# Fitting a minibinder to the helices of a thioredoxin family protein

Our starting design is a helical, 78-residue minibinder set against a thioredoxin family protein from Bacillaceae. All complexes here are models, so both structures and binding outcomes are computed rather than measured.

Target sequence: MIQEVNQQQLIQRIFKREQAVIFFHTPLCGTCKLANQMLEIALAVFSDQEKPMVLSGNINQMPTTAKQWKVKSVPCLAFLEDGKLVKMLYSFRTVDHIYGEIKKFYK

Starting design: GDEEERIDEAVNILIKLDDIVSDLIDALEDGDEDGIDKAKDKLREIYEAIKDDEEMRDRFADYFQDDEVKSIWKEIVS

A model of the two together, with the target as the first chain:
Amino acid sequence: MIQEVNQQQLIQRIFKREQAVIFFHTPLCGTCKLANQMLEIALAVFSDQEKPMVLSGNINQMPTTAKQWKVKSVPCLAFLEDGKLVKMLYSFRTVDHIYGEIKKFYK
Amino acid sequence: GDEEERIDEAVNILIKLDDIVSDLIDALEDGDEDGIDKAKDKLREIYEAIKDDEEMRDRFADYFQDDEVKSIWKEIVS
């Protein structure tokens, strides 16, 4: 459901102009652990046919991404369309909210 | 095949570009004029490597998200 990526793997997806949702986190982040649990629950609602591509990245290992995308804080969800950042979500709120945002993005 | 190798080569160049952009953003924030000039020289070398490949130029232009970095790149490619 969620695939961990490093900086090189993220750059590859950007270059290939792929669509993805990326969950950014850091070690020793309690709110990130909670957000990840909410994200996993939201993803479990999708059927196999709807299977969204969701990635996970440790932002400490991706400093240029943090700088260029102006990542304010973690946890967050970045929405990547055609290799470009189109949306950042910092408020996870509820599982239903996360599910709705991802479903709307992948249609 | 040869297309897959071309993509791998481009990704390797983008990884180097990523490091250059990180240094450029830091230099811009710090007002480090020597650092800015060094990063610009490296960007010029990258451009010389890809300038004849229209697809590469378009994909590299899409990579830059920081407004100041975009402006610098536009000056280099103009």

The binder leans on the target with its first and third helices and the loop after the third. Its Ile7, Ala10, Leu14, Met56 and Phe60 gather around target Phe15, while its Asp18 hydrogen-bonds to target Gln7 and Thr64. Farther along, binder Ser22, Ile25 and Asp26 meet target Lys67, and the loop lies against target Gln68 and Trp69.

Each round makes substitutions in the running best, initially this design, and is compared with it.

## The loop and the first helix

Q: Would you expect aspartate 66 to serine to help this binder engage the target?

A: No, predicted engagement seems unaffected. In the loop, binder Asp66 only grazes target Gln68 and Lys70, and serine still grazes Gln68, so there is little to lose. Asp66 stays.

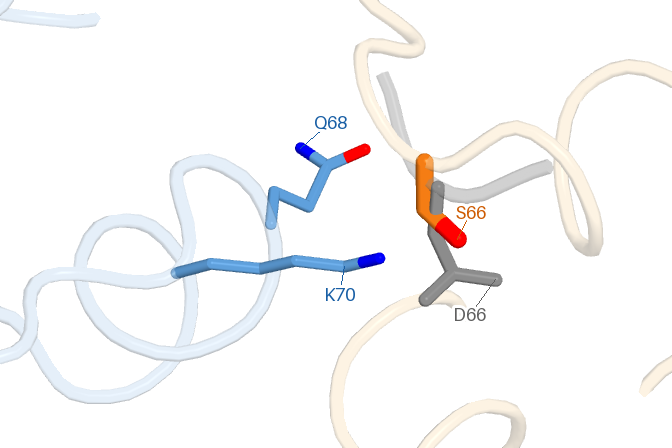
Aspartate 66 to serine near target Gln68 and Lys70, with the old side chain gray, the new one orange and target residues blue. Dashes in these pictures mark polar contacts in a single prediction; the text follows the consensus of the predictions, so the two can differ.

Q: Would I regret ordering valine 11 to arginine, aspartate 18 to asparagine and serine 22 to glutamine together?

A: Probably; predicted binding gets worse, and the model cannot place the binder reliably. These first-helix residues normally supply packing on target Gln12 and hydrogen bonds to target Gln7, Thr64 and Lys67. Any of the changes could be responsible, and none is kept.

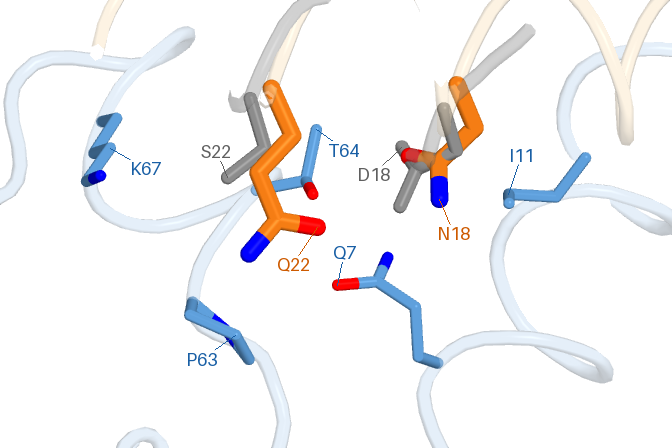
Aspartate 18 to asparagine and serine 22 to glutamine, with target Gln7, Ile11, Pro63, Thr64 and Lys67.

Q: How do alanine 10 to glycine, serine 22 to leucine and aspartate 66 to tyrosine look for binding?

A: Promising: predicted binding improves. Binder Leu22 trades serine's hydrogen bond for packing against target Pro63, Thr64 and Lys67, and binder Tyr66 settles on target Gln68. Binder Gly10 mostly loses touch with target Phe15, while binder Glu29 gains a salt bridge to target Lys67. Credit cannot be divided, and all three substitutions enter the running best.

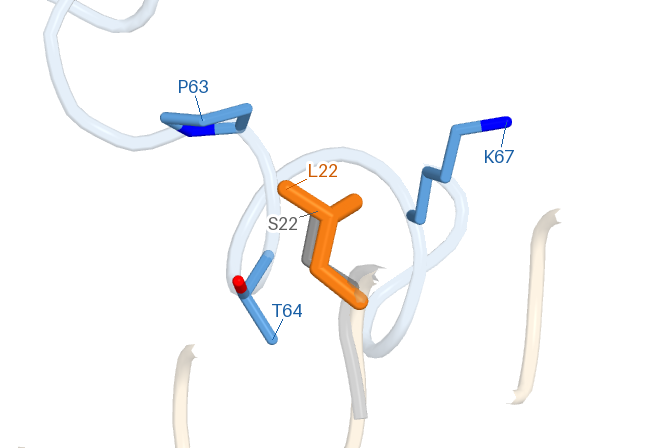
Serine 22 to leucine beside target Pro63, Thr64 and Lys67.

Q: Should valine 11 to isoleucine help the binder engage?

A: No, modelled engagement is about the same. Both branched side chains rest against target Gln12 and Phe15, and the extra carbon finds no new partner. The binder keeps Val11.

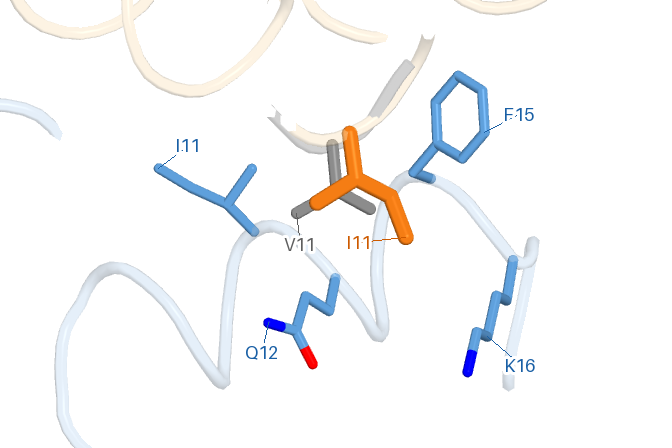
Valine 11 to isoleucine, with target Ile11, Gln12, Phe15 and Lys16.

## Around target Lys67 and Gln68

Q: Is leucine 22 to asparagine something I'd regret ordering?

A: Not really; predicted binding is unchanged. Binder Asn22 keeps contact with target Thr64, loses Pro63 and hydrogen-bonds to Lys67, while binder Glu29 loses its salt bridge. This position apparently accepts either polar bonding or nonpolar packing. Leu22 stays.

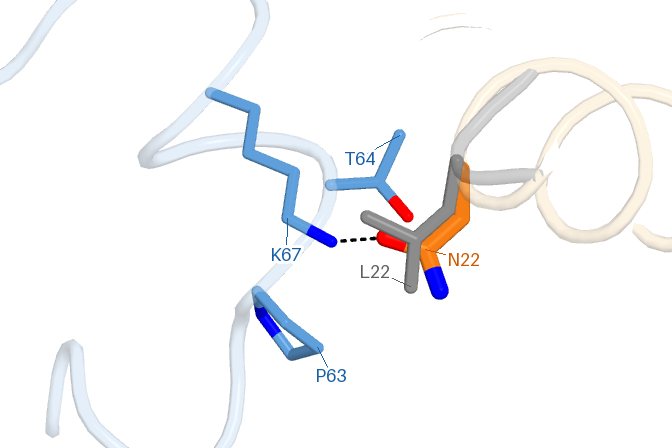
Leucine 22 to asparagine beside target Pro63, Thr64 and Lys67.

Q: How does the combination of aspartate 8 to glutamine, aspartate 37 to glutamate, tyrosine 66 to aspartate and serine 71 to alanine look?

A: Unremarkable, with predicted binding unchanged. Binder Asp66 forms a salt bridge with target Lys70 in place of tyrosine's packing on target Gln68, perhaps an even trade. Binder Gln8 just brushes target Gln12, and binder positions 37 and 71 have no lasting target contact. The set is dropped.

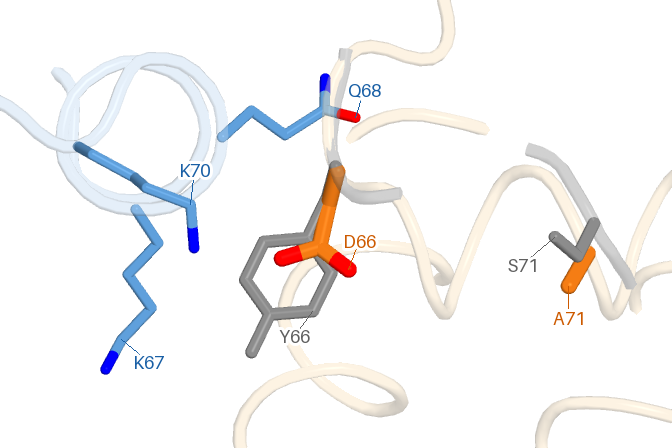
Tyrosine 66 to aspartate and serine 71 to alanine, with target Lys67, Gln68 and Lys70.

Q: Would you expect glutamate 29 to glutamine to help?

A: No, computed engagement seems unaffected. The first-helix salt bridge to target Lys67 becomes a hydrogen bond, suggesting that a neutral polar partner is enough here. The binder retains Glu29.

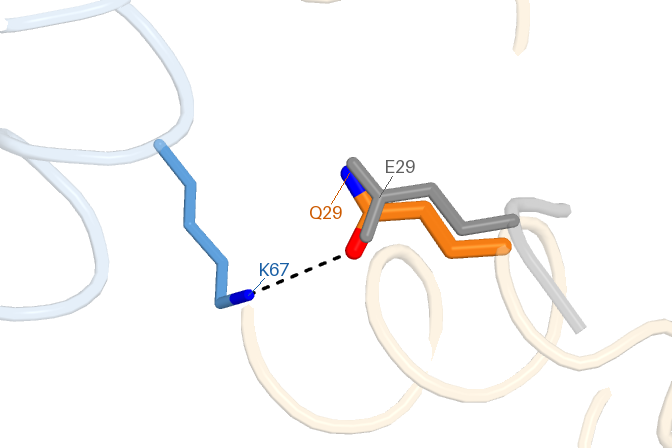
Glutamate 29 to glutamine beside target Lys67.

Q: Would I regret ordering phenylalanine 64 to leucine?

A: No, it greatly improves predicted binding. Either side chain at this loop position only skims target Gln68, so direct contact doesn't explain the gain. Elsewhere, binder Tyr63 now packs on target Ile11 and Ile14, and binder Ile15 reaches target Ile11, although binder Asp18 loses its hydrogen bond to target Gln7. The smaller residue may let its neighbors seat more closely. Leu64 joins the running best.

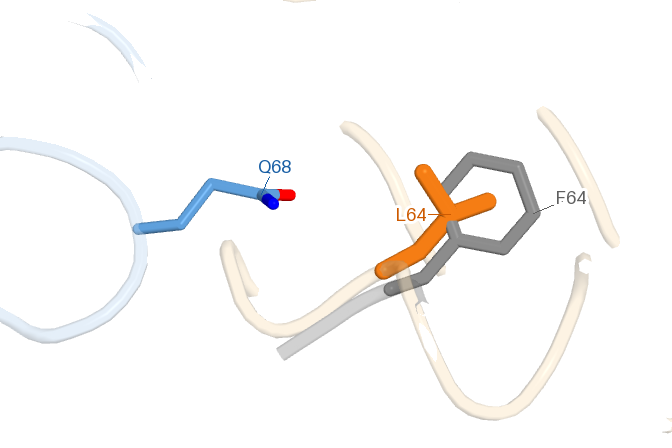
Phenylalanine 64 to leucine near target Gln68.

## Around target Ile11, Phe15 and Thr64

Q: How does leucine 14 to phenylalanine look for binding?

A: Poor; predicted binding deteriorates sharply. Both versions of this first-helix residue pack against target Ile11 and Phe15, so the contacts reveal no cause. A rigid ring may be too bulky for a space that leucine already fills. Leu14 stays.

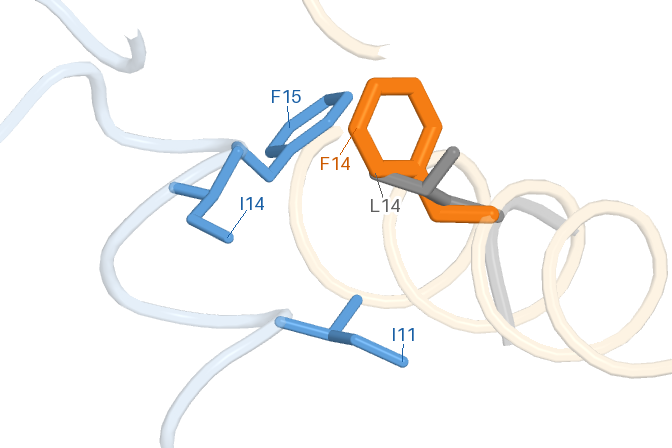
Leucine 14 to phenylalanine, with target Ile11, Ile14 and Phe15.

Q: Would you expect aspartate 18 to phenylalanine, glutamate 29 to leucine and tyrosine 63 to phenylalanine to help?

A: No, they should severely hinder engagement, and the model finds no dependable pose. Binder Asp18 can no longer offer its side-chain hydrogen bond to target Thr64, nor Glu29 its salt bridge to target Lys67. Binder Tyr63, which lies on target Ile11 and Ile14, loses its hydroxyl. Stripping so much polarity at once may be the trouble, and all three are discarded.

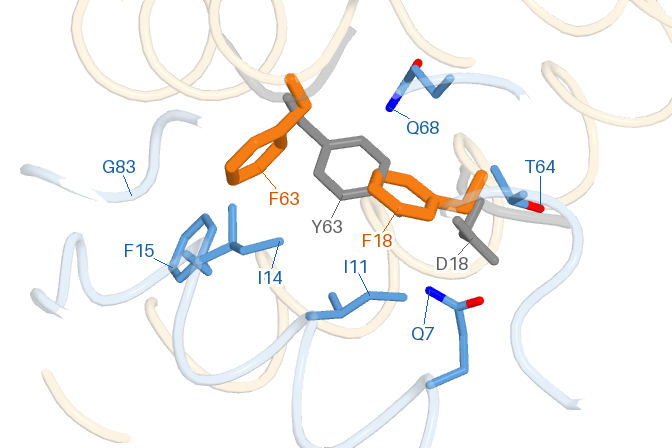
Aspartate 18 to phenylalanine and tyrosine 63 to phenylalanine, with target residues including Ile11, Ile14, Thr64 and Gln68.

Q: Would I regret ordering isoleucine 7 to glutamate, valine 11 to isoleucine, aspartate 58 to glutamate and glutamine 65 to glutamate?

A: No, the set improves predicted binding. Each binder position keeps its target partners: 7 has Phe15 and Lys16, 11 has Gln12 and Phe15, 58 grazes Arg17, and 65 has Gln68 and Trp69. Binder Phe60 actually leaves target Phe15, so contacts don't account for the gain. Added negative charge may suit the nearby basic target residues. All four are carried forward.

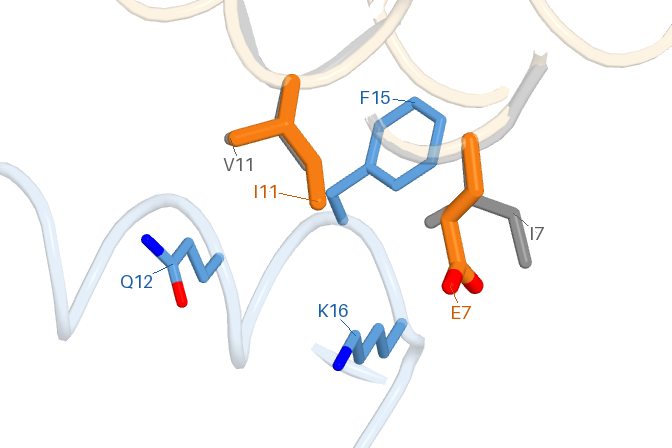
Valine 11 to isoleucine and isoleucine 7 to glutamate, with target Gln12, Phe15 and Lys16.

Q: How do aspartate 18 to glutamate, glutamate 29 to histidine and arginine 59 to lysine look?

A: Poor; predicted binding deteriorates badly, with no trustworthy placement. The set disturbs the binder's hydrogen-bond partners for target Thr64 and the Phe15 backbone, plus a salt bridge to target Lys67. Asparagine, phenylalanine and glutamate at binder position 18 have now all accompanied a lost pose. Aspartate's length and charge may both matter, though it is never changed alone. Nothing is kept.

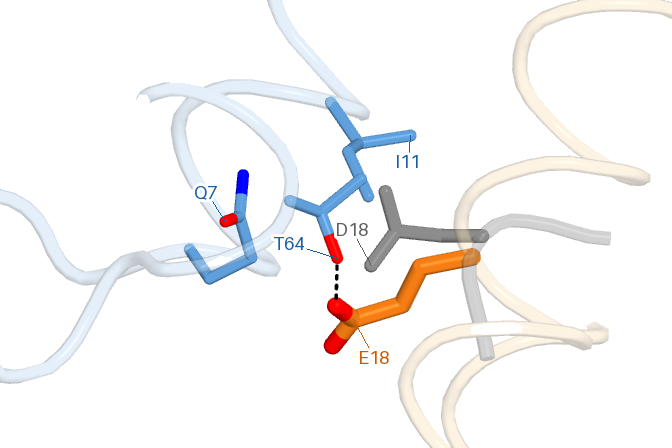
Aspartate 18 to glutamate, with target Gln7, Ile11 and Thr64.

## The rim and the outer surface

Q: Should glutamate 7 to arginine, methionine 56 to leucine and leucine 64 to isoleucine help the binder engage?

A: No, predicted engagement seems unaffected. Binder Arg7 and Leu56 both stay on target Phe15, though Arg7 lets go of target Lys16, and binder Ile64 still only skims target Gln68. Binder Glu65 gains a hydrogen bond to target Trp69 while binder Val21 slips off target Thr64, so gains and losses may cancel. The running best stands.

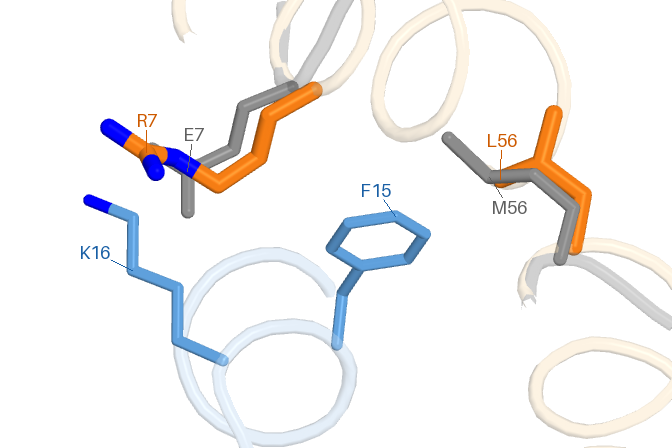
Glutamate 7 to arginine and methionine 56 to leucine, with target Phe15 and Lys16.

Q: Is aspartate 37 to glutamate something I'd regret ordering?

A: Not really; modelled binding is unchanged. This second-helix position makes no sustained contact with the target in either form, and its charge is preserved. Asp37 stays.

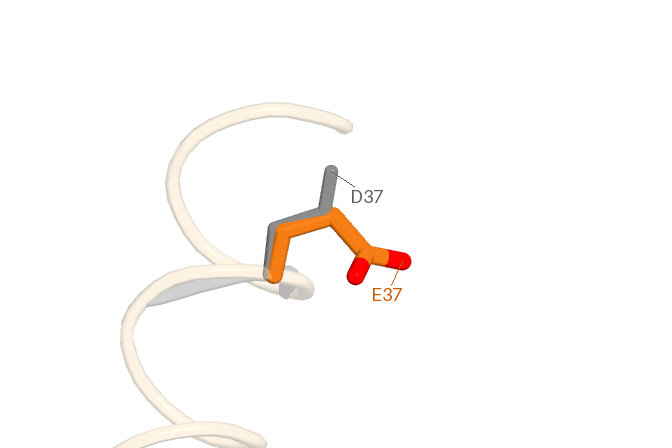
Aspartate 37 to glutamate, with no target residue close enough to show.

Q: How do glutamate 7 to lysine, glutamate 9 to arginine and leucine 64 to isoleucine look?

A: Promising: predicted binding improves. Binder Lys7 keeps target Phe15 but releases Lys16, binder Arg9 has no steady target partner, and binder Ile64 remains marginal. Elsewhere, binder Arg59 packs on target Arg17, binder Glu65 hydrogen-bonds to target Trp69, and binder Tyr66 makes a backbone hydrogen bond with target Gln68. The first two contacts also appeared with Ile64 earlier without a gain, so the cause is uncertain. All three substitutions enter the running best.

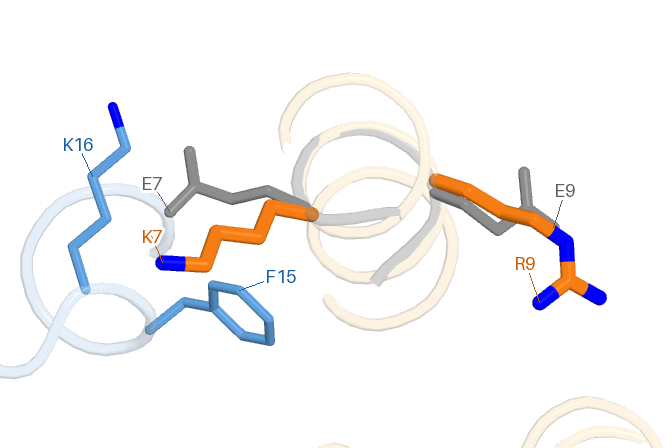
Glutamate 7 to lysine and glutamate 9 to arginine, with target Phe15 and Lys16.

Q: Would you expect aspartate 19 to glycine to help?

A: No, computed engagement is about the same. Neither residue holds a target contact from this spot on the first helix. Binder Val21 picks up packing on target Gln68, to no evident benefit, and Asp19 stays.

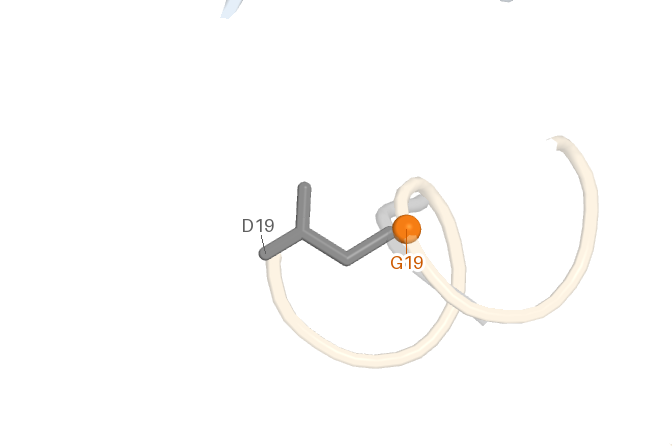
Aspartate 19 to glycine, with no target residue close enough to show.

## Where the first helix and loop meet target Lys67 and Gln68

Q: Would I regret ordering aspartate 26 to asparagine, isoleucine 64 to leucine and tyrosine 66 to aspartate?

A: Probably; predicted binding gets worse. Binder Asn26 loses aspartate's salt bridge and scarcely reaches target Lys67. In the loop, Leu64 grazes target Gln68 and Asp66 keeps the backbone hydrogen bond to it, but binder Glu65 loses its bond to target Trp69. The missing salt bridge is a plausible cause, though not isolated. The set is dropped.

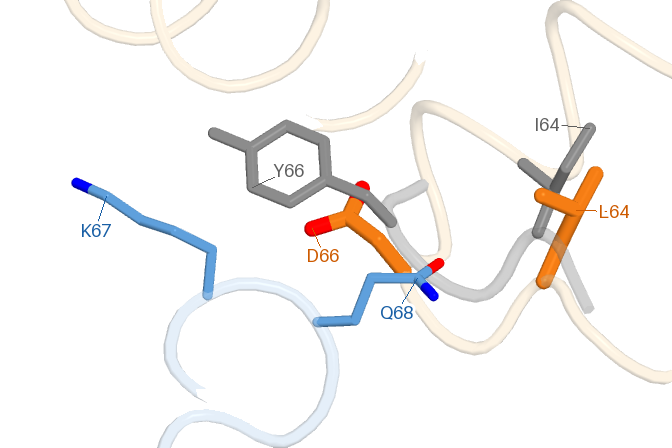
Tyrosine 66 to aspartate and isoleucine 64 to leucine, with target Lys67 and Gln68.

Q: How does isoleucine 25 to leucine look for binding?

A: Poor; predicted binding falls steeply. Leucine still packs on target Lys67, but binder Asp18 loses its backbone hydrogen bond with target Thr64, binder Leu22 leaves that same threonine, and binder Glu65 stops packing on target Gln68. Moving the side chain's branch point may shift how the whole helix sits. Ile25 stays.

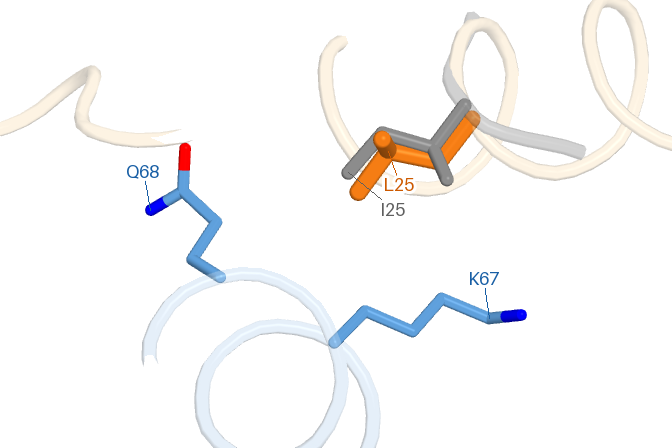
Isoleucine 25 to leucine, with target Lys67 and Gln68.

Q: Would you expect isoleucine 25 to leucine to help alongside aspartate 26 to asparagine and isoleucine 64 to leucine?

A: No, the combination should strongly hinder engagement. The same binder contacts with target Thr64 vanish, as do the position 26 salt bridge and binder Lys7's packing on target Phe15. New loop contacts, including a salt bridge from binder Asp67 to target Lys70, don't compensate. Leu25 alone produces a large predicted loss, so it is the likeliest cause. None is kept.

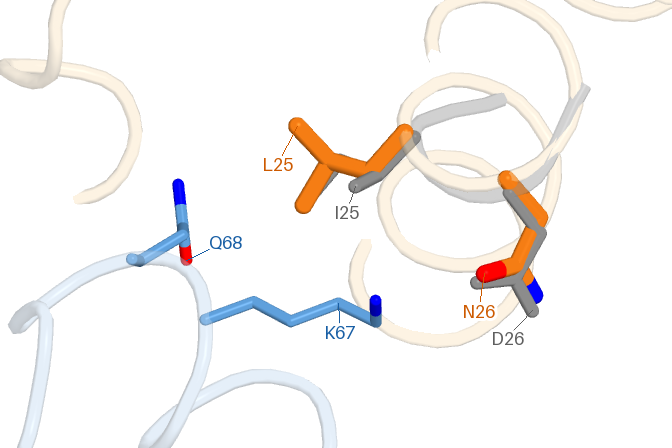
Isoleucine 25 to leucine and aspartate 26 to asparagine, with target Lys67 and Gln68.

## What this target wants

The best design comes from round 15. It has a confidently modelled interface and is predicted to bind far better than the start. Its changed residues are Lys7, Arg9, Gly10, Ile11, Leu22, Glu58, Ile64, Glu65 and Tyr66.

Final design: GDEEERKDRGINILIKLDDIVLDLIDALEDGDEDGIDKAKDKLREIYEAIKDDEEMRERFADYIEYDEVKSIWKEIVS

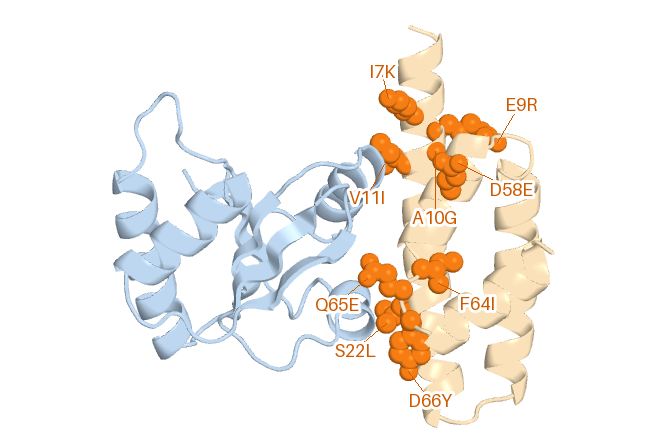
The final complex, with the target pale blue, the binder pale orange and side chains that differ from the start as orange spheres.

The predictions favor nonpolar cover for target Ile11, Ile14 and Phe15, supplied by binder Leu14, Ile15, Met56 and Tyr63, with an aliphatic residue at binder position 64. They also favor binder Asp18 against target Thr64, and binder Ile25 and Asp26 against target Lys67, though support for the aspartates comes from combined substitutions. Binder Arg59 and Asp62 engage the target around Phe15, Arg17 and Lys84, while binder Glu65 holds target Gln68 and Trp69.

In these models, binder positions 7, 22 and 66 accept varied chemistry, and 29 can be glutamate or glutamine. The predictions argue against phenylalanine at binder positions 14 and 64, against leucine at 25 and, more tentatively, against replacing either Asp18 or Asp26.